# Designing a minibinder for a bacterial YCII-related domain-containing protein

This site on a bacterial YCII-related domain-containing protein mixes a proline-rich loop, a helix bearing both charged and nonpolar side chains, and exposed strand backbone. A binder must cover the greasy patches while offering partners to polar groups that lose their water.

Target sequence: MRFMSFVTSAHAGPPTAELIEAMNKLADREIKAGRMVDMGGLTPVAMGAQVRIAEGKLSVIDGPFVEAKEVIGGYAIMEFRNKEEAVASAVEFMQLHKDFMPDWEGTCEVRAFAGP

Starting binder, 83 residues: SKVTEKEYKELERLAAVMAKHVLETKDDEDGERRQEAAFKQVFIAFDDPELLAELLRIAIENYPDNERLVKLARYYLDMLESQ

Co-folded model of the target and the binder:
């Protein structure tokens, strides 16, 4: 099964070297295992834009435009047997943040692709 | 660049981790893909474009002989500076 993960973060400053080293090892493992379909980091939200329809009005909002703790930083598309394995993978990823960047706050949302 | 001394030292440590990872993976079958993933993960973790640009400048300046690192860092730095 294919899953999309979205990572959101609150503003917390630059990542630690220890976090990045641990994240590299995790990504290397997942790529070598063939579970990583695609991944990407997004530019900071200040460089982005949002197009809205609210109250019947179409508008364009240049960044920044979100609450601090809901900024999407990146995504991954991965293959797992089921949701439980996808969530366990996300837990491992988030545990690295807890271990190596304890002031960091964020989410990793895991969603299955809508299949045929 | 307008970073604090503490921030600059952390960026130097990050650049060292990035440079090391490129060298450790350069001869591997999936090495280029893993190097690209490592750079993408740095983008996931940064929310400040000025700090990110400074990290990329430090990588280029401190590891000029690491050709793959410099190529990737230059690509992302040029993208950030074109905004």
């Amino acid at each position: 099964m294919r899953f999309m993960s979205f990572v959101t973060s609150a503003h917390a400053g630059p990542p630690t070297a220890e976090l990045i080293e641990a994240m590299n090892k995790l990504a290397d493992r997942e790529i070598k295992a063939g579970r990583m379909v695609d991944m990407g980091g997004l530019t900071p939200v200040a460089m982005g834009a949002q197009v809205r329809i609210a109250e019947g009005k179409l508008s364009v909002i240049d960044g920044p435009f979100v609450e601090a703790k809901e900024v999407i930083g990146g995504y991954a598309i991965m293959e797992f047997r089921n949701k439980e394995e996808a969530v366990a993978s996300a837990v491992e990823f988030m545990q690295l943040h807890k271990d190596f960047m304890p002031d960091w706050e964020g989410t990793c949302e895991v969603r299955a692709f809508a299949g045929p | 660049s307008k970073v604090t001394e503490k921030e600059y030292k952390e960026l130097e440590r990050l650049a060292a981790v990035m440079a090391k990872h490129v060298l450790e993976t350069k001869d591997d079958e999936d090495g280029e893909r893993r190097q690209e993933a490592a750079f993408k993960q740095v983008f996931i973790a940064f929310d400040d474009p000025e700090l990110l640009a400074e990290l990329l400048r430090i990588a280029i300046e401190n590891y000029p002989d690491n050709e793959r690192l410099v190529k990737l860092a230059r690509y992302y730095l040029d993208m950030l500076e074109s905004q």

All structures and binding effects here are computed, not measured. Each candidate carries binder mutations and is compared with its parent, the best design so far.

## V17K and Q41S

Do V17K and Q41S compromise recognition of the target?

Result: Yes, predicted recognition suffers greatly, and the parent stays. Binder Lys17 forms a salt bridge with target Glu21, but binder Lys20 loses its own. In helix 2, Ser41 gives up glutamine's hydrogen bond to the target Met23 backbone and most of its packing, plausibly because serine is too short.

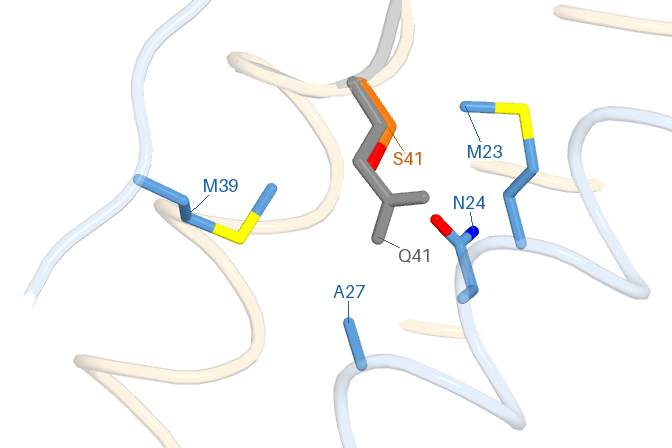
Q41S beside target Met23, Asn24 and Met39, with the old side chain gray, the new one orange and target residues blue. Dashes in these pictures mark polar contacts in a single prediction; some don't hold up in repeat predictions, and the text doesn't count them.

## Q41N and D47Q

Do Q41N and D47Q bring about stronger binding than the parent's?

Result: Yes, stronger binding is predicted, and both carry forward. Asn41 keeps the hydrogen bond to the target Met23 backbone and adds one to Asn24, suggesting a well-placed amide. In a binder loop, Gln47 trades contact with target His11 for Ser9. Neither mutation can be credited alone.

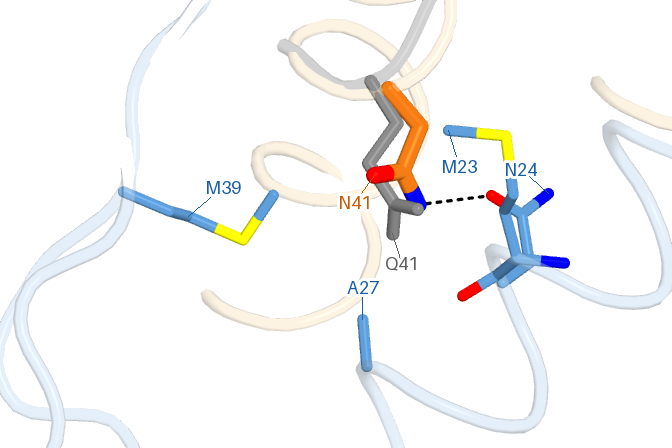
Q41N beside target Met23, Asn24 and Met39.

## E7Y and A38S

What would you expect from E7Y and A38S?

Result: Expect roughly unchanged binding; the parent stays. Tyr7 extends helix 1's contact from target Pro14 to Gly13, and Ser38 in helix 2 hydrogen-bonds to target Asn24. These additions bring no evident benefit.

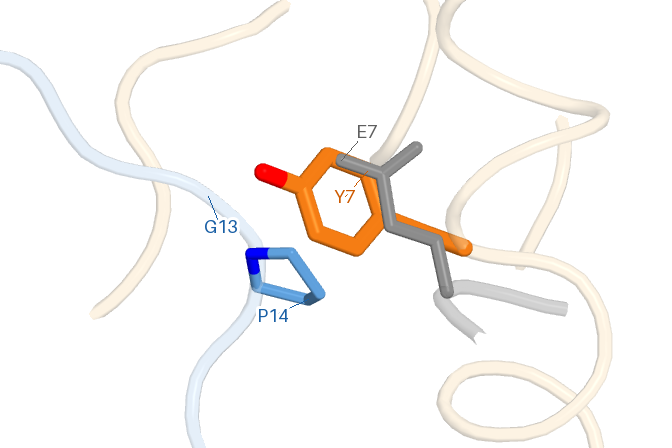
E7Y beside target Gly13 and Pro14.

## D28E and R34M

Is the candidate with D28E and R34M worse at binding than the parent?

Result: No, it is predicted to be better and becomes the parent. Glu28 reaches from a binder loop to form a salt bridge with target Lys32. Met34 keeps arginine's packing against target Asp28 and Ile31 and adds Lys32. Removing a positive charge near that lysine may also help.

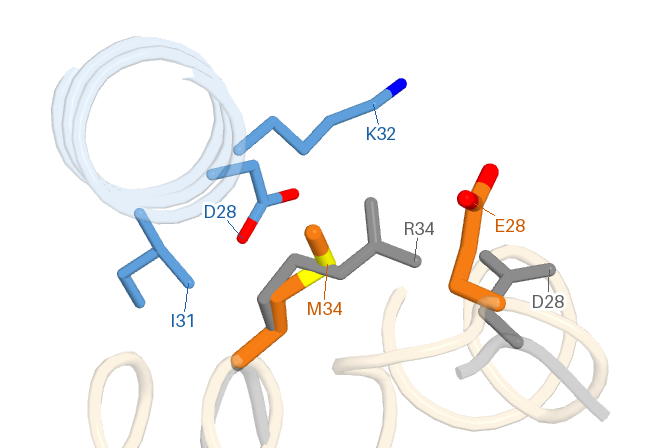
R34M and D28E beside target Asp28, Ile31 and Lys32.

## F46V and L51F

Do F46V and L51F compromise recognition?

Result: No, modelled recognition is essentially unaffected; neither is kept. Val46 retains target Pro15 but releases Pro14, while Phe51 in helix 3 covers Pro14 and adds Gly13. The changes may offset each other.

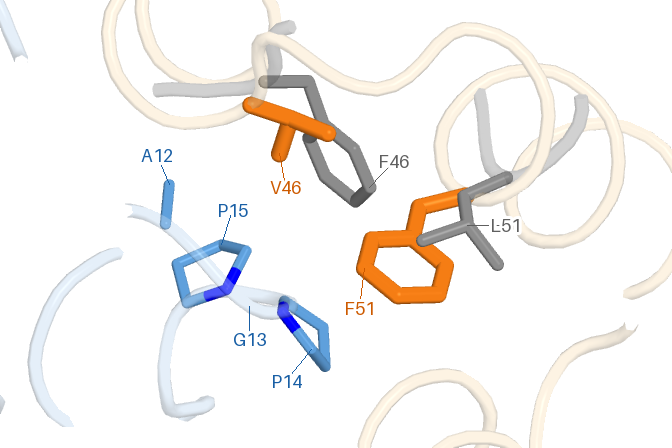
L51F and F46V beside target Gly13, Pro14 and Pro15.

## L14H and V17M

Do L14H and V17M strengthen binding?

Result: No, predicted binding about matches the parent, which stays. In helix 1, His14 adds backbone hydrogen bonds to target Pro15 and Ala17, while Met17 loses contact with Ala17. The binder's Lys20 salt bridge also disappears. New hydrogen bonds may merely repay the cost of shedding water.

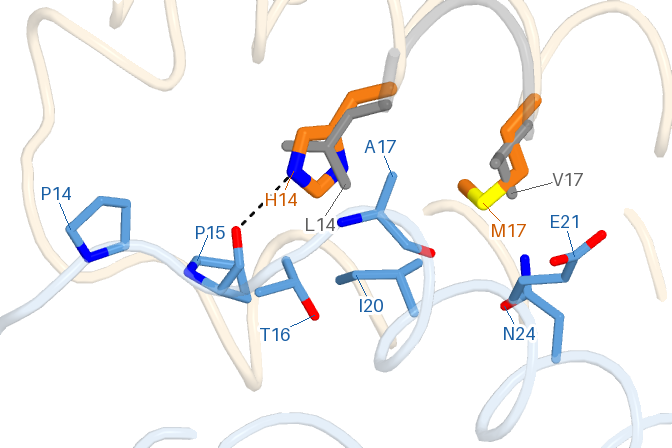
L14H and V17M beside target Pro15, Ala17, Ile20 and Glu21.

## L14F and K40W

What would you expect from L14F and K40W?

Result: Expect weaker binding, most likely; neither is kept. Phe14 retains leucine's partners and adds target Thr16. Trp40 still rests against target Met39 and Gly40 but lacks lysine's hydrogen bond to the Met39 backbone, a plausible cost.

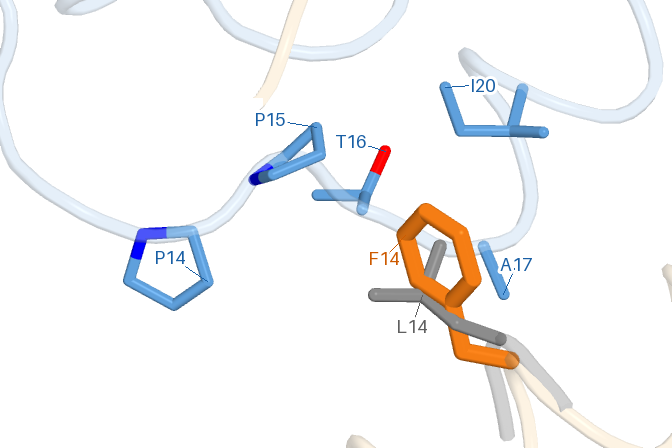
L14F beside target Pro15, Thr16, Ala17 and Ile20.

## R33I and A38N

Is the candidate with R33I and A38N a worse binder?

Result: Yes, it is predicted to be worse, so the parent stays. Ile33 still touches target Ile31 but cannot make arginine's hydrogen bond to the Met36 backbone. Asn38 gains a bond to target Asn24, which apparently does not compensate.

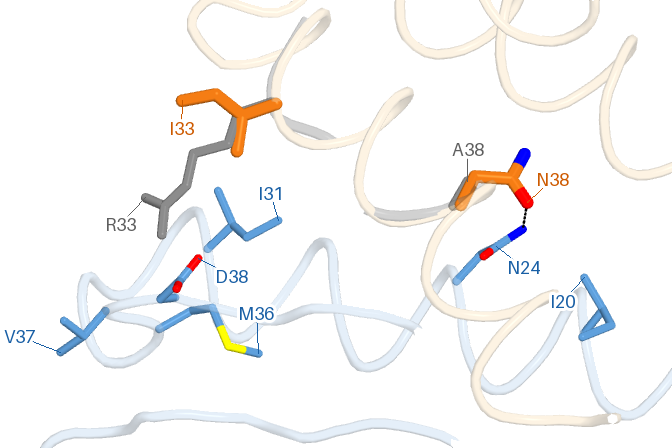
R33I and A38N beside target Asn24, Ile31 and Met36.

## K20I and A45G

Do K20I and A45G compromise recognition?

Result: No, computed recognition is about the same; the parent stays. Ile20 forfeits the salt bridge to target Glu21, and Gly45 only grazes target Pro15, where alanine packs. Neither original contact seems essential.

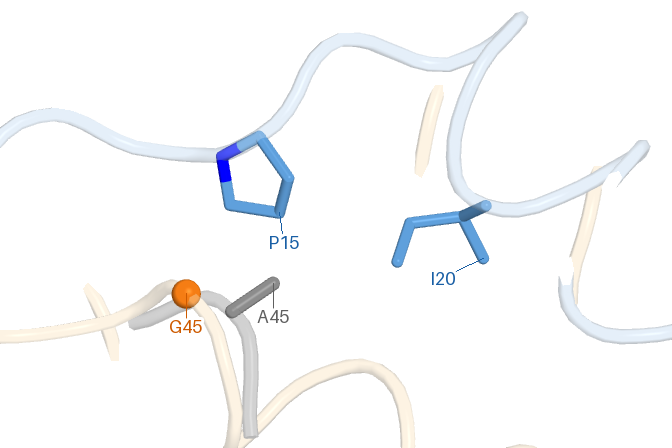
A45G beside target Pro15 and Ile20.

## E10Y and N41S

Do E10Y and N41S bring about stronger binding?

Result: No, predicted binding weakens, and both are dropped. Tyr10 removes a negative charge near target Glu18 and moves its backbone hydrogen bonding from target Ala17 to Pro15 and Thr16. Ser41 loses the bonds to target Met23 and Asn24, again suggesting that serine is too short.

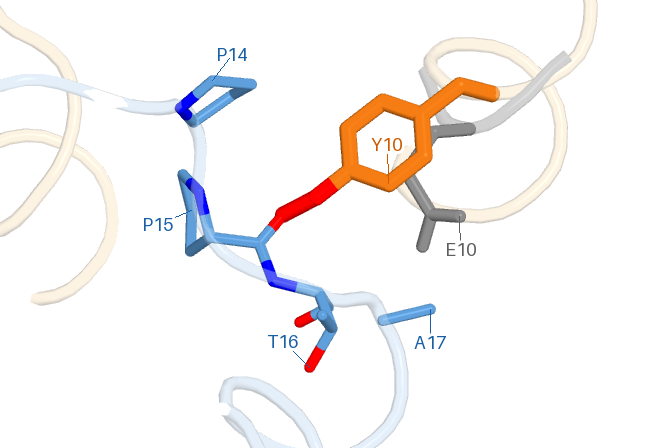
E10Y beside target Pro14, Pro15, Thr16 and Ala17.

## R13L and A38Y

What would you expect from R13L and A38Y?

Result: Expect much weaker binding; the parent stays. Leu13 loses arginine's salt bridge with target Glu18, and helix 1 loses contacts with target Ala17. Tyr38 lies against target Ile20 and Asn24, where its bulk may disturb the fit.

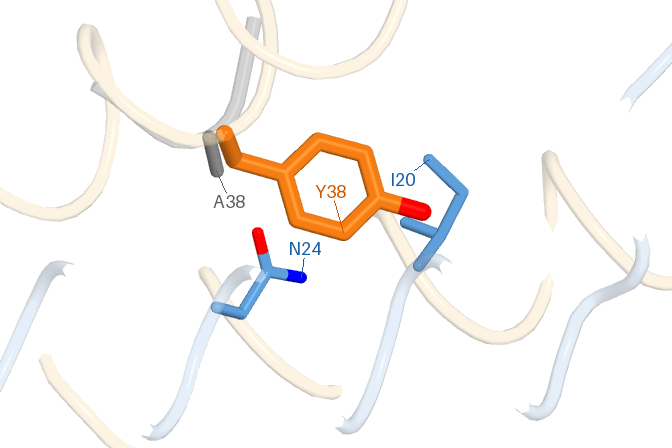
A38Y beside target Ile20 and Asn24.

## D30L and A38E

Does the candidate with D30L and A38E bind worse than the parent?

Result: Yes, far worse by prediction, and it is dropped. In the parent, loop residue Asp30 touches target Ile31, and Ala38 sits near target Asn24. The candidate cannot be placed reliably on the target, so contacts cannot explain the loss.

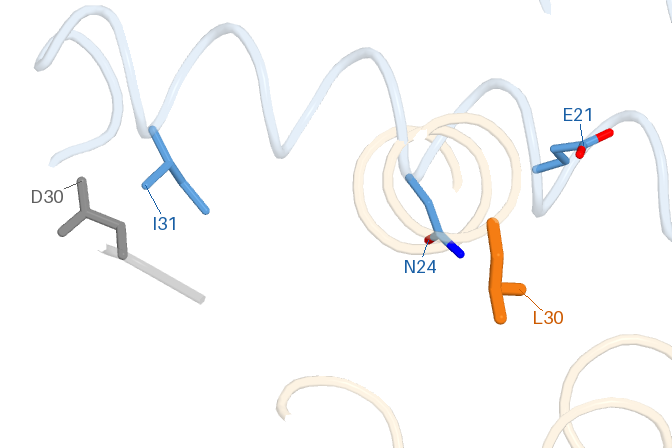
D30L, with the candidate overlaid on the parent's pose, beside target Glu21, Asn24 and Ile31.

## N41L and Q83N

Do N41L and Q83N compromise recognition?

Result: Yes, predicted recognition is severely compromised; neither is kept. Leu41, similar in size to asparagine but nonpolar, loses the bonds to target Met23 and Asn24. At the binder's end, Asn83 loses target Met47. The binder shifts, and its His21 parts from target Asp28.

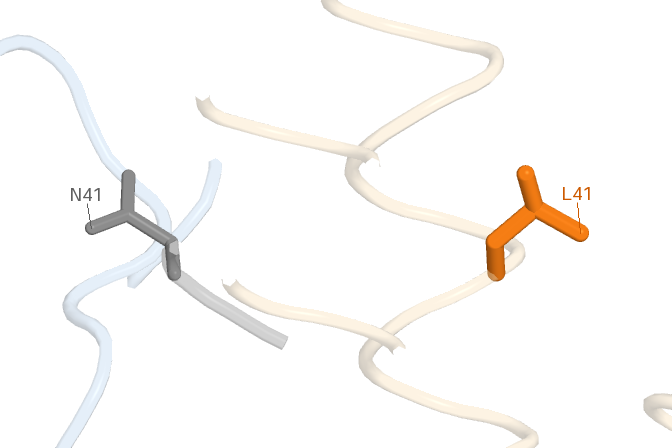
N41L, with the parent overlaid on the new pose and no target residue close enough to draw.

## M18Q and M34K

Do M18Q and M34K strengthen binding?

Result: No, modelled binding is comparable, and the parent stays. Gln18 gains a hydrogen bond to target Asn24. Lys34 loses methionine's contact with target Lys32, and binder Glu28 loses its salt bridge there. Gain and loss may cancel.

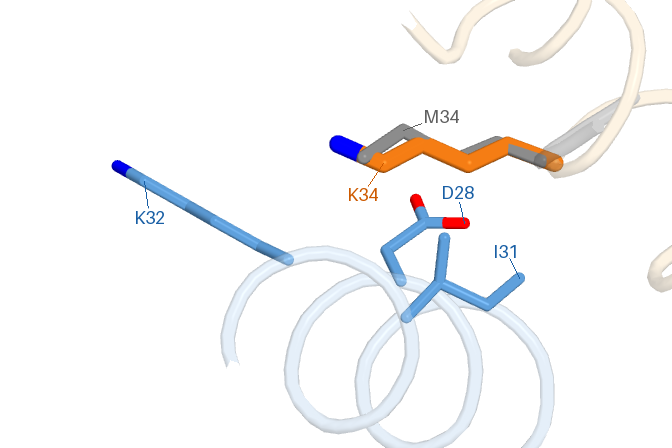
M34K beside target Asp28, Ile31 and Lys32.

## L11H and K40A

What would you expect from L11H and K40A?

Result: Expect far weaker binding; both are dropped. Binder His11 gains packing against target Pro14, but Ala40 loses both the packing and the backbone hydrogen bond at target Met39. As with K40W, the loss of lysine's grip on this strand is a likely contributor.

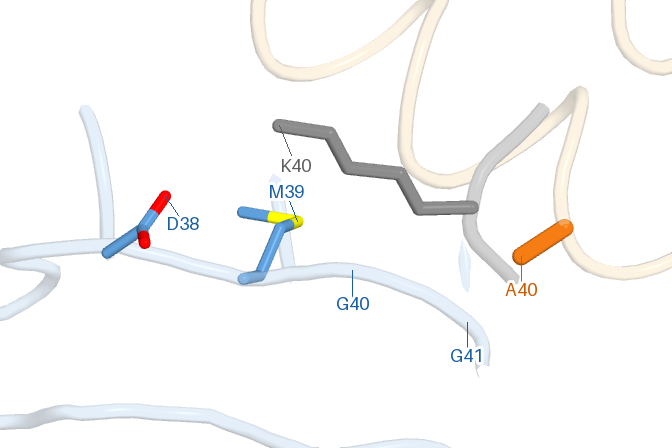
K40A beside target Asp38, Met39, Gly40 and Gly41.

## A45E and F46I

Is the candidate with A45E and F46I worse at binding?

Result: No, it is predicted to be better, and both are kept. At the end of helix 2, Glu45 lies against target Pro15, Ile20 and Met23 and hydrogen-bonds to His97 and Trp104. Ile46 retains target Pro15 but releases Pro14. Glutamate's nonpolar stem and polar tip plausibly suit this pocket, though its effect is not isolated.

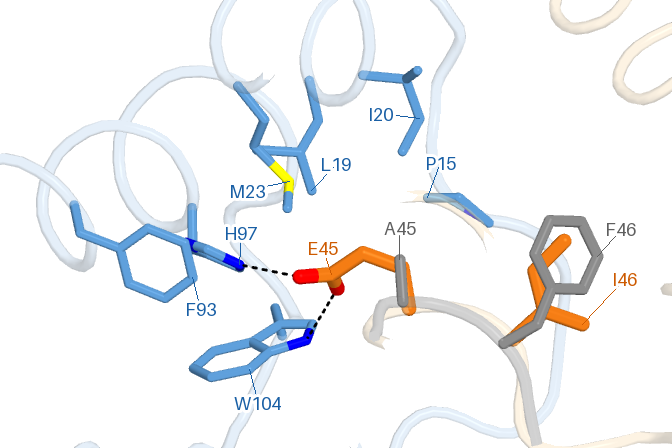
A45E and F46I beside target Pro15, Ile20, Met23, His97 and Trp104.

## What this target wants

The best design combines D28E, R34M, Q41N, A45E, F46I and D47Q, and is predicted to bind far better than the start.

Final sequence: SKVTEKEYKELERLAAVMAKHVLETKDEEDGERMQEAAFKNVFIEIQDPELLAELLRIAIENYPDNERLVKLARYYLDMLESQ

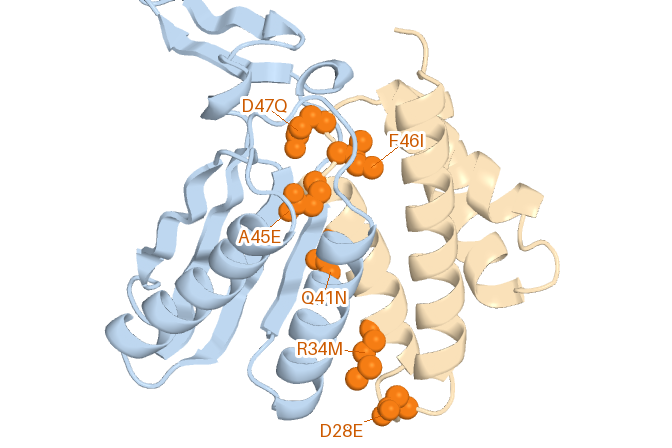
The final complex, with the target pale blue, the binder pale orange and side chains that differ from the start as orange spheres.

Because the mutations come in pairs, preferences at single positions are inferences. The predictions favor a binder whose helix 2 hydrogen-bonds to target backbone: Arg33 to Met36, Lys40 to Met39, and an amide, preferably Asn41, to Met23. They also favor Glu45 reaching target His97 and Trp104, and acidic Glu28 with nonpolar Met34 beside target Lys32.

On binder helix 1, Arg13 is favored opposite target Glu18. Binder Leu14, Phe43 and Ile44 supply nonpolar packing, though the latter two are never varied. Binder positions 7, 20, 46 and 51 appear tolerant.

The predictions argue against serine or leucine at binder position 41, against giving up the basic side chains at 13, 33 and 40, and against anything larger than serine at 38. Overall, they favor preserving these polar anchors before adding contacts elsewhere.